# Side-chain swaps in a nanobody directed at a putative acyl carrier protein

The chemical problem at this site is that oily and charged groups lie side by side. The target, a putative acyl carrier protein from Bacillota, presents hydrophobic side chains on helices rich in glutamate, and a binder must cover the former without stranding the latter away from water or a polar partner. All structures and outcomes here are computed predictions, with no binding measurements behind them.

Target sequence: MENKEKVREIVEEIVEMEDFADDAKFIELFEFDSMLILELVSQLERTFNIVIPEEEYPNLQSLNDIYRVIDQQLSA

Starting nanobody: QVQLVESGGGLAQAGGSLRLSCAASGRIVDNQIVAWFRQPPGKEREFVAAGLRGRTYAYYADSVKGRFTISRDNAKNTVYLQMNSLKPEDTAVYYCAADGGSRRSARERFDYWGQGTQVTVSS

Backbone model:
């Protein structure tokens, strides 16, 4: 719950958009490119004090994807 | 908090190569965004490439994709821009930039800038 709220806040501030569903694909909502991936990874790692493996970068395509990756890194 | 110094610029022939360096000092973190920009003569500064300091993932402007590559030397806190297949239109002052660790809207993403290094590509 609290982690999902933090993730949503980070994404919404980066993309300057609100009120999208947890399963909505970013590429369908806004222009989603590699620069946005860099911003997401930088902020997520700092907020949650984790390291996201580079192989996961292409998988960060919705809020649900981010929740899964964050949970995996926090459990490791 | 972070100081950036570019080097490696100079004169190259079309089709040639140069490697630029961006050496950093001060507060260094692996997930800092580091970017290269350039300012051609008489034009506005434009984006070239970006990556995370400690990682290989990178994003390139279409005009340089396939020709330019970001790399790094973590022991020296240095990010490189390898420029291959140089063209006269690559002539510019090249700047490295780094974010300050705070998230921002896309407008003012980079807090720290180097002084720039001149690259001149003759035909």
């Amino acid at each position: 719950m609290e982690n999902k709220e933090k993730v949503r806040e980070i994404v919404e501030e980066i993309v300057e958009m609100e009120d999208f569903a947890d399963d909505a694909k970013f590429i369908e909502l806004f222009e989603f490119d590699s620069m946005l991936i860099l911003e997401l990874v930088s902020q997520l790692e700092r907020t949650f004090n984790i390291v996201i493996p580079e192989e996961e970068y292409p998988n960060l395509q919705s809020l649900n994807d981010i929740y899964r990756v964050i949970d995996q890194q926090l459990s490791a | 908090q972070v100081q950036l110094v570019e080097s490696g610029g100079g004169l190259a022939q079309a089709g040639g190569s140069l490697r630029l360096s961006c050496a950093a000092s001060g507060r260094i973190v692996d997930n800092q965004i580091v970017a290269w920009f350039r300012q051609p003569p008489g034009k506005e500064r434009e984006f070239v490439a970006a990556g995370l300091r400690g990682r290989t993932y990178a994003y390139y402007a279409d005009s340089v994709k396939g020709r330019f590559t970001i790399s790094r030397d973590n022991a020296k806190n240095t990010v490189y821009l390898q420029m291959n297949s140089l063209k006269p239109e690559d002539t510019a002052v090249y700047y490295c930039a780094a974010d300050g660790g705070s998230r921002r809207s896309a407008r003012e993403r980079f807090d720290y800038w180097g002084q720039g290094t001149q690259v001149t590509v003759s035909s």

Numbering is sequential along each chain and follows no antibody scheme. Target residues are always labelled as such; all others are the nanobody's. Each step alters the baseline, the best design so far.

## Step 1. T56Y

Thr56 in CDR2 hydrogen-bonds to target Glu54 through both backbone and side chain. Relative to the baseline, T56Y weakens the predicted association, and it is dropped. Tyrosine keeps the backbone bond but only rests its ring against the glutamate, so the missing hydroxyl bond may be the cost.

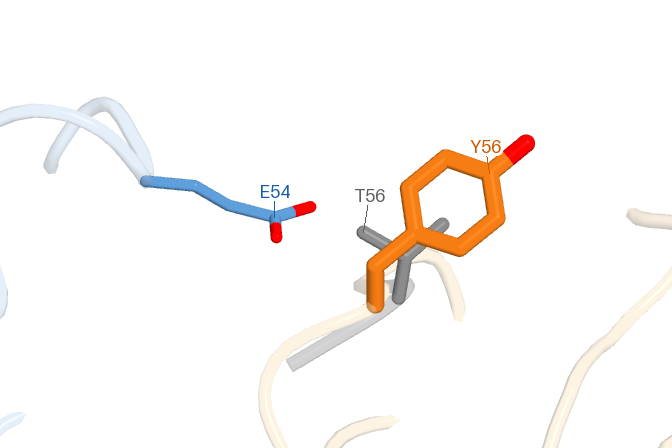
T56Y beside target Glu54, with the old side chain gray, the new one orange and target residues blue. Each close-up shows one of several predicted models, with close polar atoms joined by dashes; only those that persist from model to model count as bonds in the text.

## Step 2. G51K and Y57R

In CDR2, Gly51 grazes target Leu38, while Tyr57 hydrogen-bonds to target Ser34 and lies against target Ile37, Leu38 and Tyr57. The G51K/Y57R variant is predicted to bind about as well as the baseline, which stands. Lys51 remains peripheral. Arg57 bonds to target Glu54 and meets target Tyr57 and Pro58, perhaps offsetting the lost ring contacts.

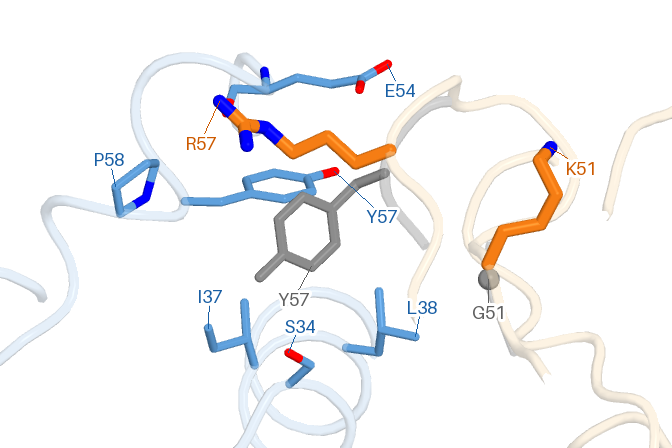
Y57R and G51K with target Ser34, Ile37, Leu38, Glu54, Tyr57 and Pro58.

## Step 3. Y57K and R109K

Y57K replaces the same ring, and R109K alters a CDR3 residue without a lasting contact. With these swaps the modelled complex holds much as before, and neither is kept. Lys109 stays uninvolved, while Lys57 lies along target Glu54 and Tyr57. Tyr59 shifts onto target Leu38, as it also does in step 2, possibly covering for the missing ring.

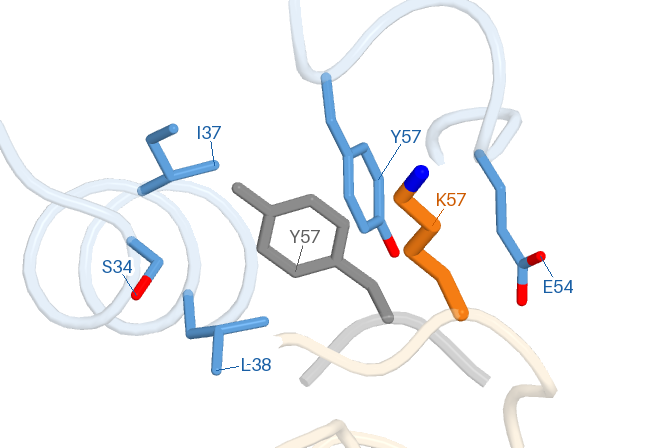
Y57K with target Ser34, Ile37, Leu38, Glu54 and Tyr57.

## Step 4. R104K

Arg104 in CDR3 only brushes target Glu39. R104K leaves the predicted association essentially unaltered, and the baseline stays. Lysine brushes target Glu13 instead, so a conserved charge at the margin seems to change little.

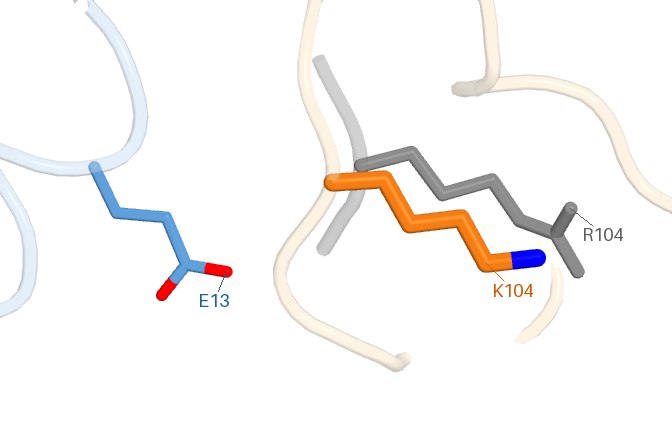
R104K near target Glu13.

## Step 5. N31W and R109N

Asn31 in CDR1 hydrogen-bonds to target Ser42, Glu45 and Arg46, whereas Arg109 has no steady partner. The N31W/R109N variant is the weaker predicted binder and is set aside. It finds no reliable placement on the target, so its contacts cannot be read. A bulky indole plausibly disrupts the amide's polar network, although R109N may contribute.

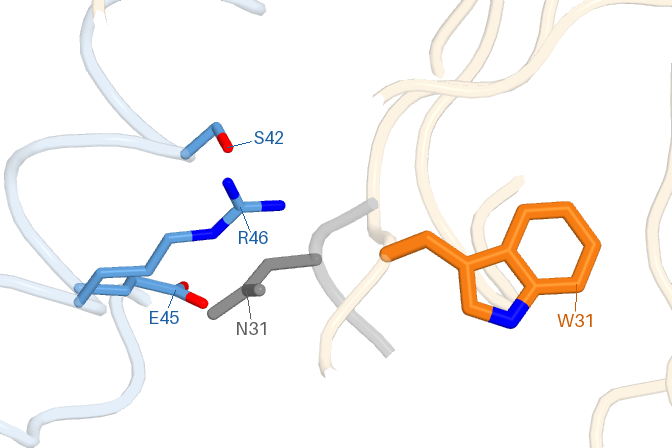
N31W, laid onto the earlier design's pose, with target Ser42, Glu45 and Arg46.

## Step 6. Y59S

Tyr59 in CDR2 rests against target Ser34 and Met35. Owing to Y59S, the modelled complex strengthens, and this becomes the baseline. Serine keeps both contacts and adds hydrogen bonds to target Ser34 and the backbone of target Met35, although Tyr57 loses its own bond to that serine. Framework Phe47 and CDR2 Ala50 now also reach the methionine, suggesting that the smaller residue lets it nestle into the nanobody.

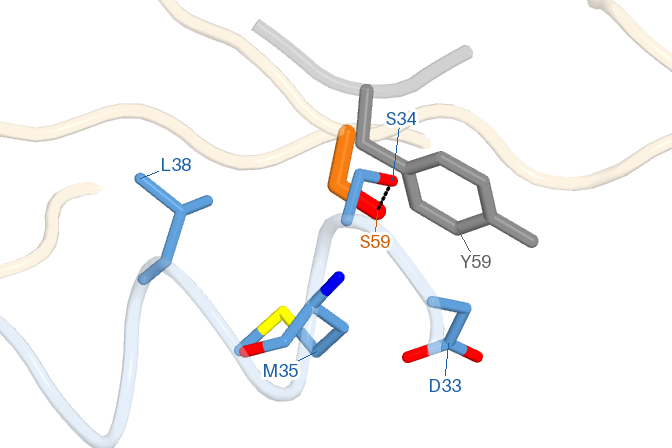
Y59S with target Asp33, Ser34, Met35 and Leu38.

## Step 7. D30G and Y57K

Asp30 in CDR1 has no lasting contact, while Tyr57 covers target Ser34, Ile37, Leu38 and Tyr57. Together D30G and Y57K greatly weaken the predicted association and are discarded. Gly30 makes no steady contact either, and Lys57 retains only target Tyr57 and a backbone bond to target Glu54. Lysine is tolerated in step 3, so the ring may matter more once Tyr59 is gone, or glycine may loosen CDR1.

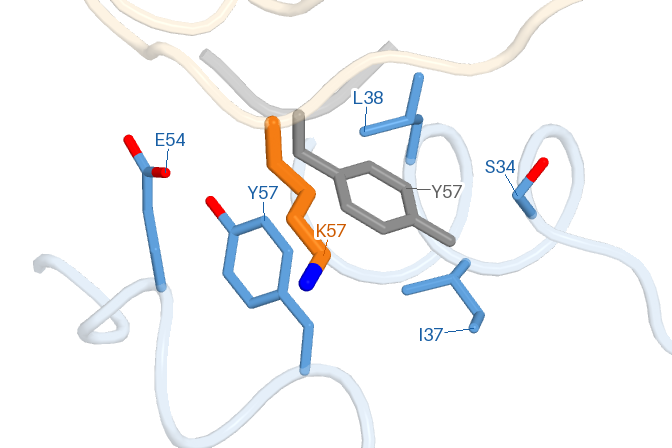
Y57K with target Ser34, Ile37, Leu38, Glu54 and Tyr57.

## Step 8. T56Y and R104K

Thr56 still bonds to target Glu54, and Arg104 now skims target Glu13. The T56Y/R104K variant is predicted to be neither stronger nor weaker, and the baseline stays. Tyr56 again forfeits the side-chain bond, Lys104 remains marginal, and Leu52 gains contact with target Tyr57. The penalty of step 1 does not recur, suggesting that the hydroxyl's value depends on its surroundings.

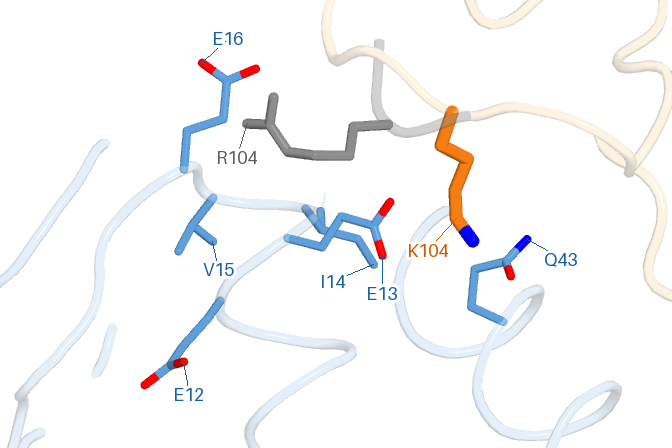
R104K with target Glu12, Glu13, Ile14, Val15, Glu16 and Gln43.

## Step 9. I33L and E108Y

Ile33 in CDR1 touches target Met35, Leu38, Glu39 and Ser42, while Glu108 in CDR3 has no steady partner. With I33L and E108Y the computed complex strengthens, and both are carried forward. Leu33 keeps only target Leu38 and Glu39, but Tyr108 covers target Met35 and bonds through its backbone to target Glu39. Arg107 now reaches target Ile14 and Leu36 and forms a salt bridge with target Asp33. Removing a negative charge may let CDR3 settle on this acidic surface, though neither swap is tested alone.

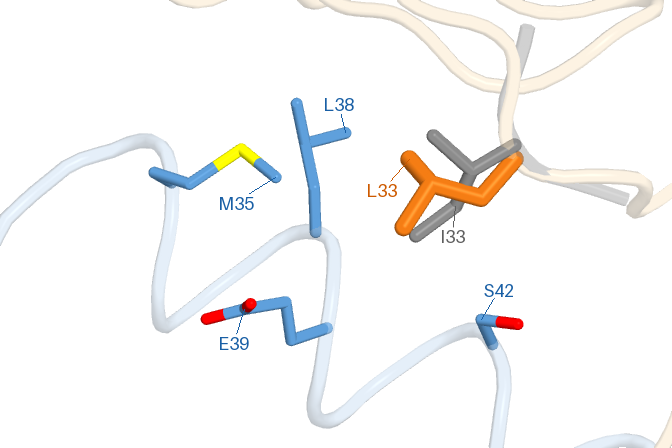
I33L with target Met35, Leu38, Glu39 and Ser42.

## Step 10. D99V

Asp99 in CDR3 forms a salt bridge with target Arg46. Relative to the baseline, D99V weakens the predicted association and is not kept. Valine makes no steady contact, and Ser102 loses a backbone bond to target Gln43. Gly101 gains one to the arginine, but this apparently cannot replace the charge pair.

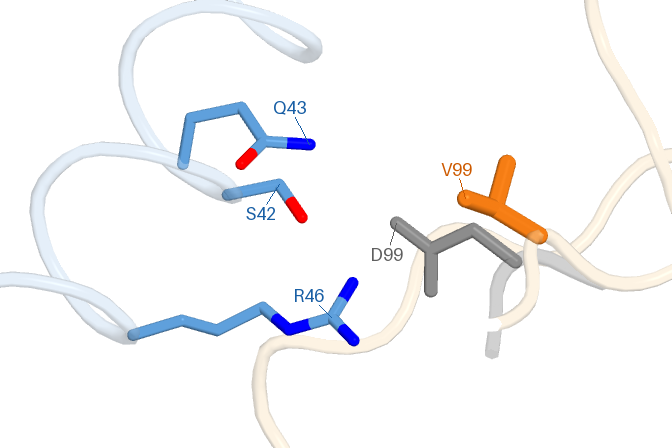
D99V with target Ser42, Gln43 and Arg46.

## Step 11. R104K and A106G

In CDR3, Arg104 now forms a salt bridge with target Glu13, and Ala106 grazes target Glu13, Ile14, Glu16 and Glu39. The R104K/A106G variant is the stronger predicted binder and becomes the baseline. Lys104 gives up the salt bridge, but Gly106 bonds to target Glu13 backbone to backbone. Glycine's flexibility and lack of a methyl group may permit this approach, although the two swaps are not separated here.

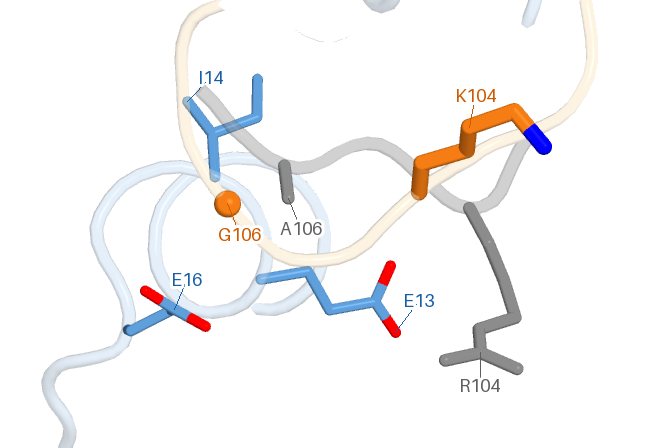
R104K and A106G with target Glu13, Ile14 and Glu16.

## Step 12. A50G and G54R

In CDR2, Ala50 touches target Met35, and Gly54 skims target Glu54. With A50G and G54R the modelled complex holds about as before, so the baseline is retained. Arg54 finds no steady partner despite the nearby acid. Gly50 largely releases the methionine, but Leu33 picks it up, perhaps compensating.

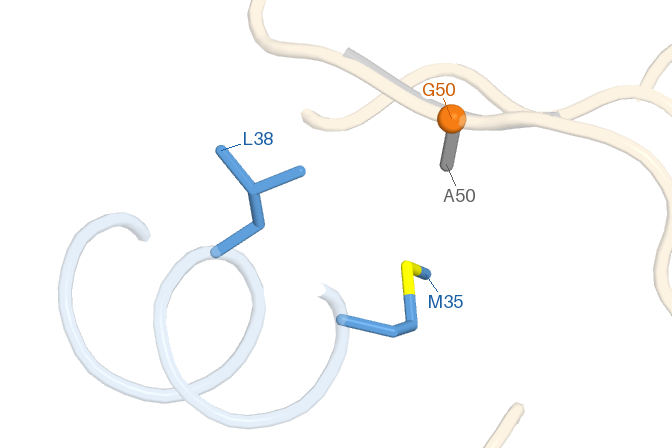
A50G with target Met35 and Leu38.

## Step 13. R107L and Y108V

Arg107 lies against target Ile14 and Leu36 and pairs with target Asp33 and Glu39, while Tyr108 covers target Met35. R107L and Y108V sharply weaken the predicted association and are dropped. Neither new residue holds a contact, and the bonds from Arg103 to target Glu9 and from Gly106 to target Glu13 vanish. Hydrophobicity alone seems insufficient to seat this loop.

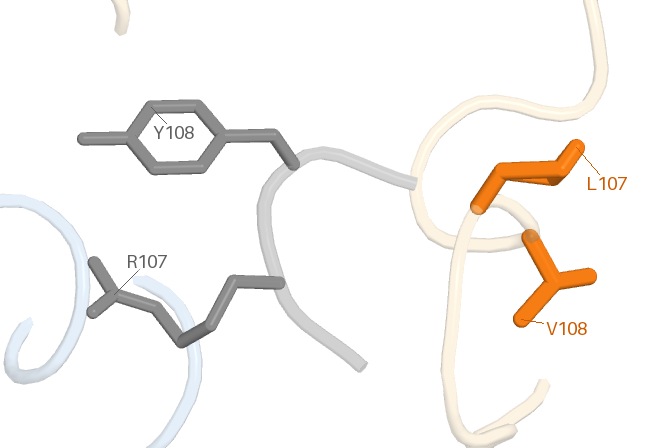
R107L and Y108V, with the old binder laid onto the new pose and no target residue close enough to draw.

## Step 14. R103K and R107S

Arg103 in CDR3 pairs with target Glu9 and Glu13, and Arg107 with target Asp33 and Glu39. The R103K/R107S variant is a far weaker predicted binder, and the baseline stays. Lys103 merely touches target Gln43, Ser107 has no stable contact, and Gly106 and Tyr108 lose their backbone bonds. Guanidinium groups can span neighbouring carboxylates, which may explain the loss, but each swap's share is unknown.

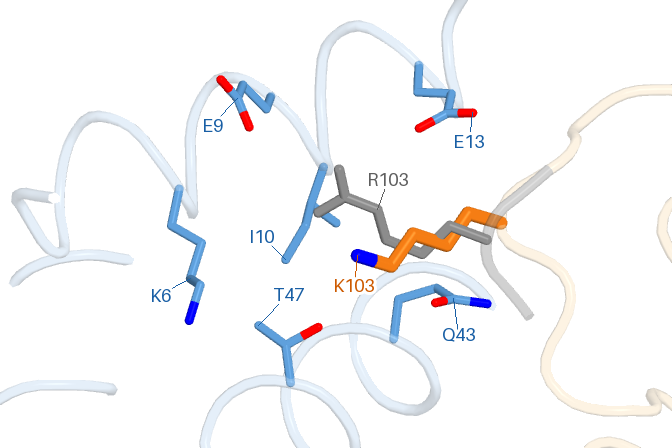
R103K with target Lys6, Glu9, Ile10, Glu13, Gln43 and Thr47.

## Step 15. R55L and R107L

Arg55 in CDR2 pairs with target Glu45, hydrogen-bonds to target Tyr57 and touches target Glu54, while Arg107 bridges its acids as before. Owing to R55L and R107L, the modelled complex weakens greatly, and neither is kept. Leu55 scarcely reaches the target. Leu107 still touches target Leu36 and Glu39 but cannot form salt bridges, pointing to lost charge pairing as a likely cause.

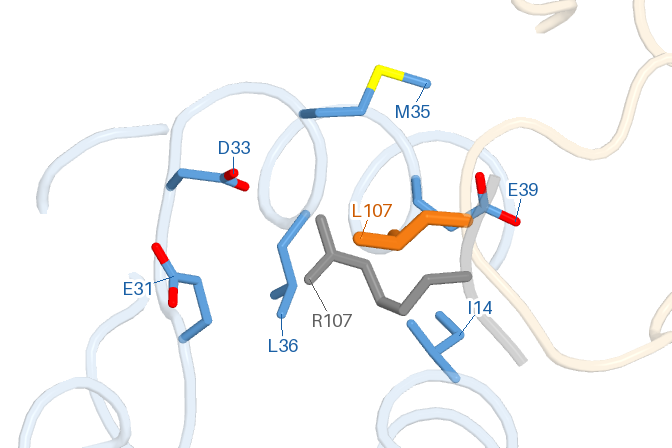
R107L with target Ile14, Glu31, Asp33, Met35, Leu36 and Glu39.

## Step 16. Y57I and D99S

Tyr57 covers the patch around target Ile37 and Leu38, and Asp99 pairs with target Arg46. Y57I and D99S greatly weaken the predicted association and are discarded. Ile57 touches only target Glu54 and Tyr57, and Ser99 just brushes the arginine. The salt bridge is lost as in step 10, and the uncovered patch may add to the cost.

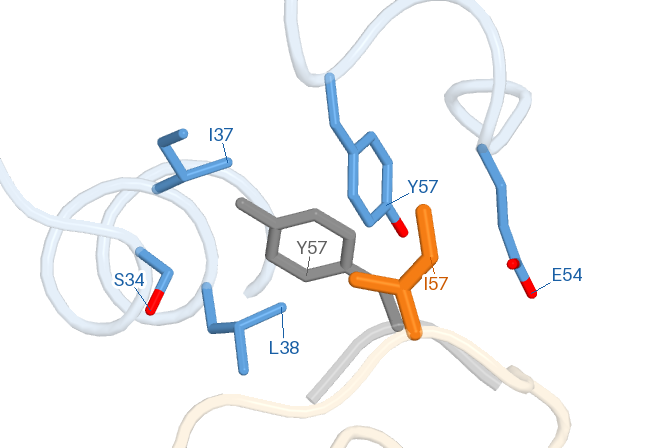
Y57I with target Ser34, Ile37, Leu38, Glu54 and Tyr57.

## Step 17. Y57I and Y108D

Tyr57 lies over target Ile37 and Leu38, and Tyr108 over target Met35. The Y57I/Y108D variant is predicted to bind far more weakly and is set aside. Ile57 again misses the patch, Asp108 makes no steady contact, and Arg107 loses target Ile14 and Asp33. Like the original Glu108, aspartate may be repelled by the acidic surface, though Y57I could share responsibility.

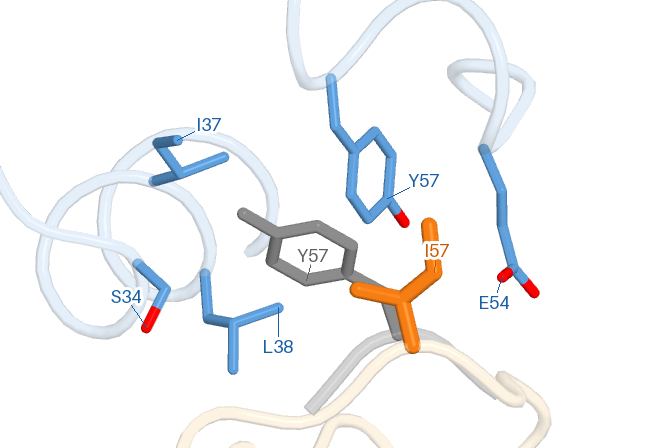
Y57I with target Ser34, Ile37, Leu38, Glu54 and Tyr57.

## Step 18. R55F and Y57E

Arg55 pairs with target Glu45, and Tyr57 spans target Ser34, Ile37 and Leu38. With R55F and Y57E the computed complex weakens, leaving the baseline unchanged. Phe55 only skims target Glu54, Glu57 leaves the hydrophobic patch, and Thr56 loses its backbone bond. Arg53 takes over the salt bridge to target Glu45, which may limit the damage.

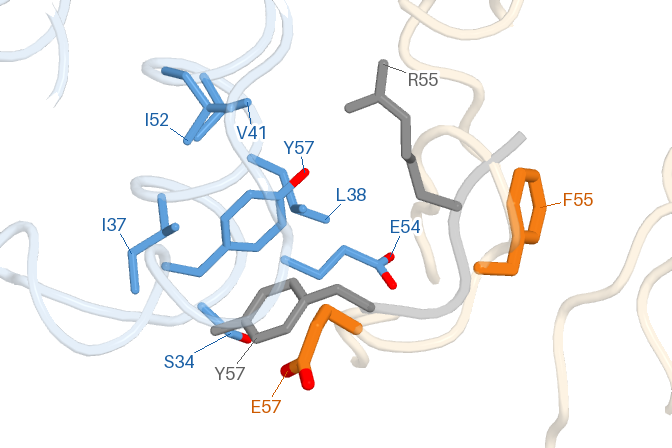
Y57E and R55F with target Ser34, Ile37, Leu38, Val41, Ile52, Glu54 and Tyr57.

## The resulting design and the target's preferences

The best design comes from step 11 and carries I33L, Y59S, R104K, A106G and E108Y. Its predicted binding is far stronger than that of the start, and its interface is modelled with confidence.

Final sequence: QVQLVESGGGLAQAGGSLRLSCAASGRIVDNQLVAWFRQPPGKEREFVAAGLRGRTYASYADSVKGRFTISRDNAKNTVYLQMNSLKPEDTAVYYCAADGGSRKSGRYRFDYWGQGTQVTVSS

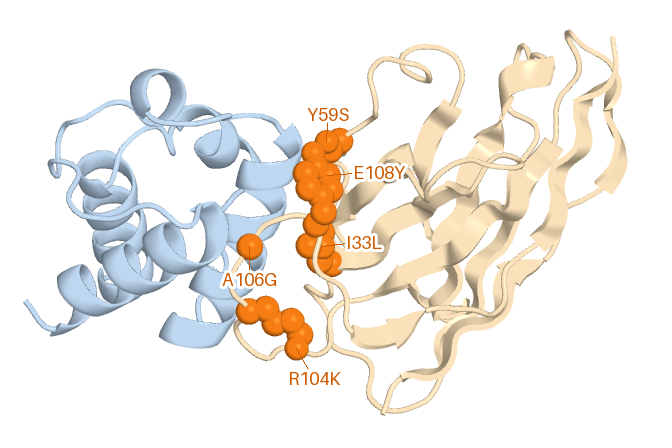
The final complex, with the target pale blue, the binder pale orange and side chains that differ from the start as orange spheres.

The predictions favor a binder that encloses the target's hydrophobic residues and answers the charges around them. Target Met35 is held by Phe47, Ala50, Tyr108 and Phe110, with a small hydroxyl side chain at 59 bonding to its backbone. Target Leu38 is covered by Leu33, Leu52 and Tyr57, whose ring is best retained alongside Ser59. Around this core, the favored pattern is arginine at 55, 103 and 107 facing the target's acids, aspartate at 99 facing target Arg46, small polar residues at 31 and 56, and glycine at 106.

The predictions argue against trading these salt bridges for neutral side chains, placing an acid at 108, or adding bulk at 31. Of these preferences, those at 59 and 99, and less consistently 56, rest on single swaps; the others are inferred from paired swaps and modelled contacts.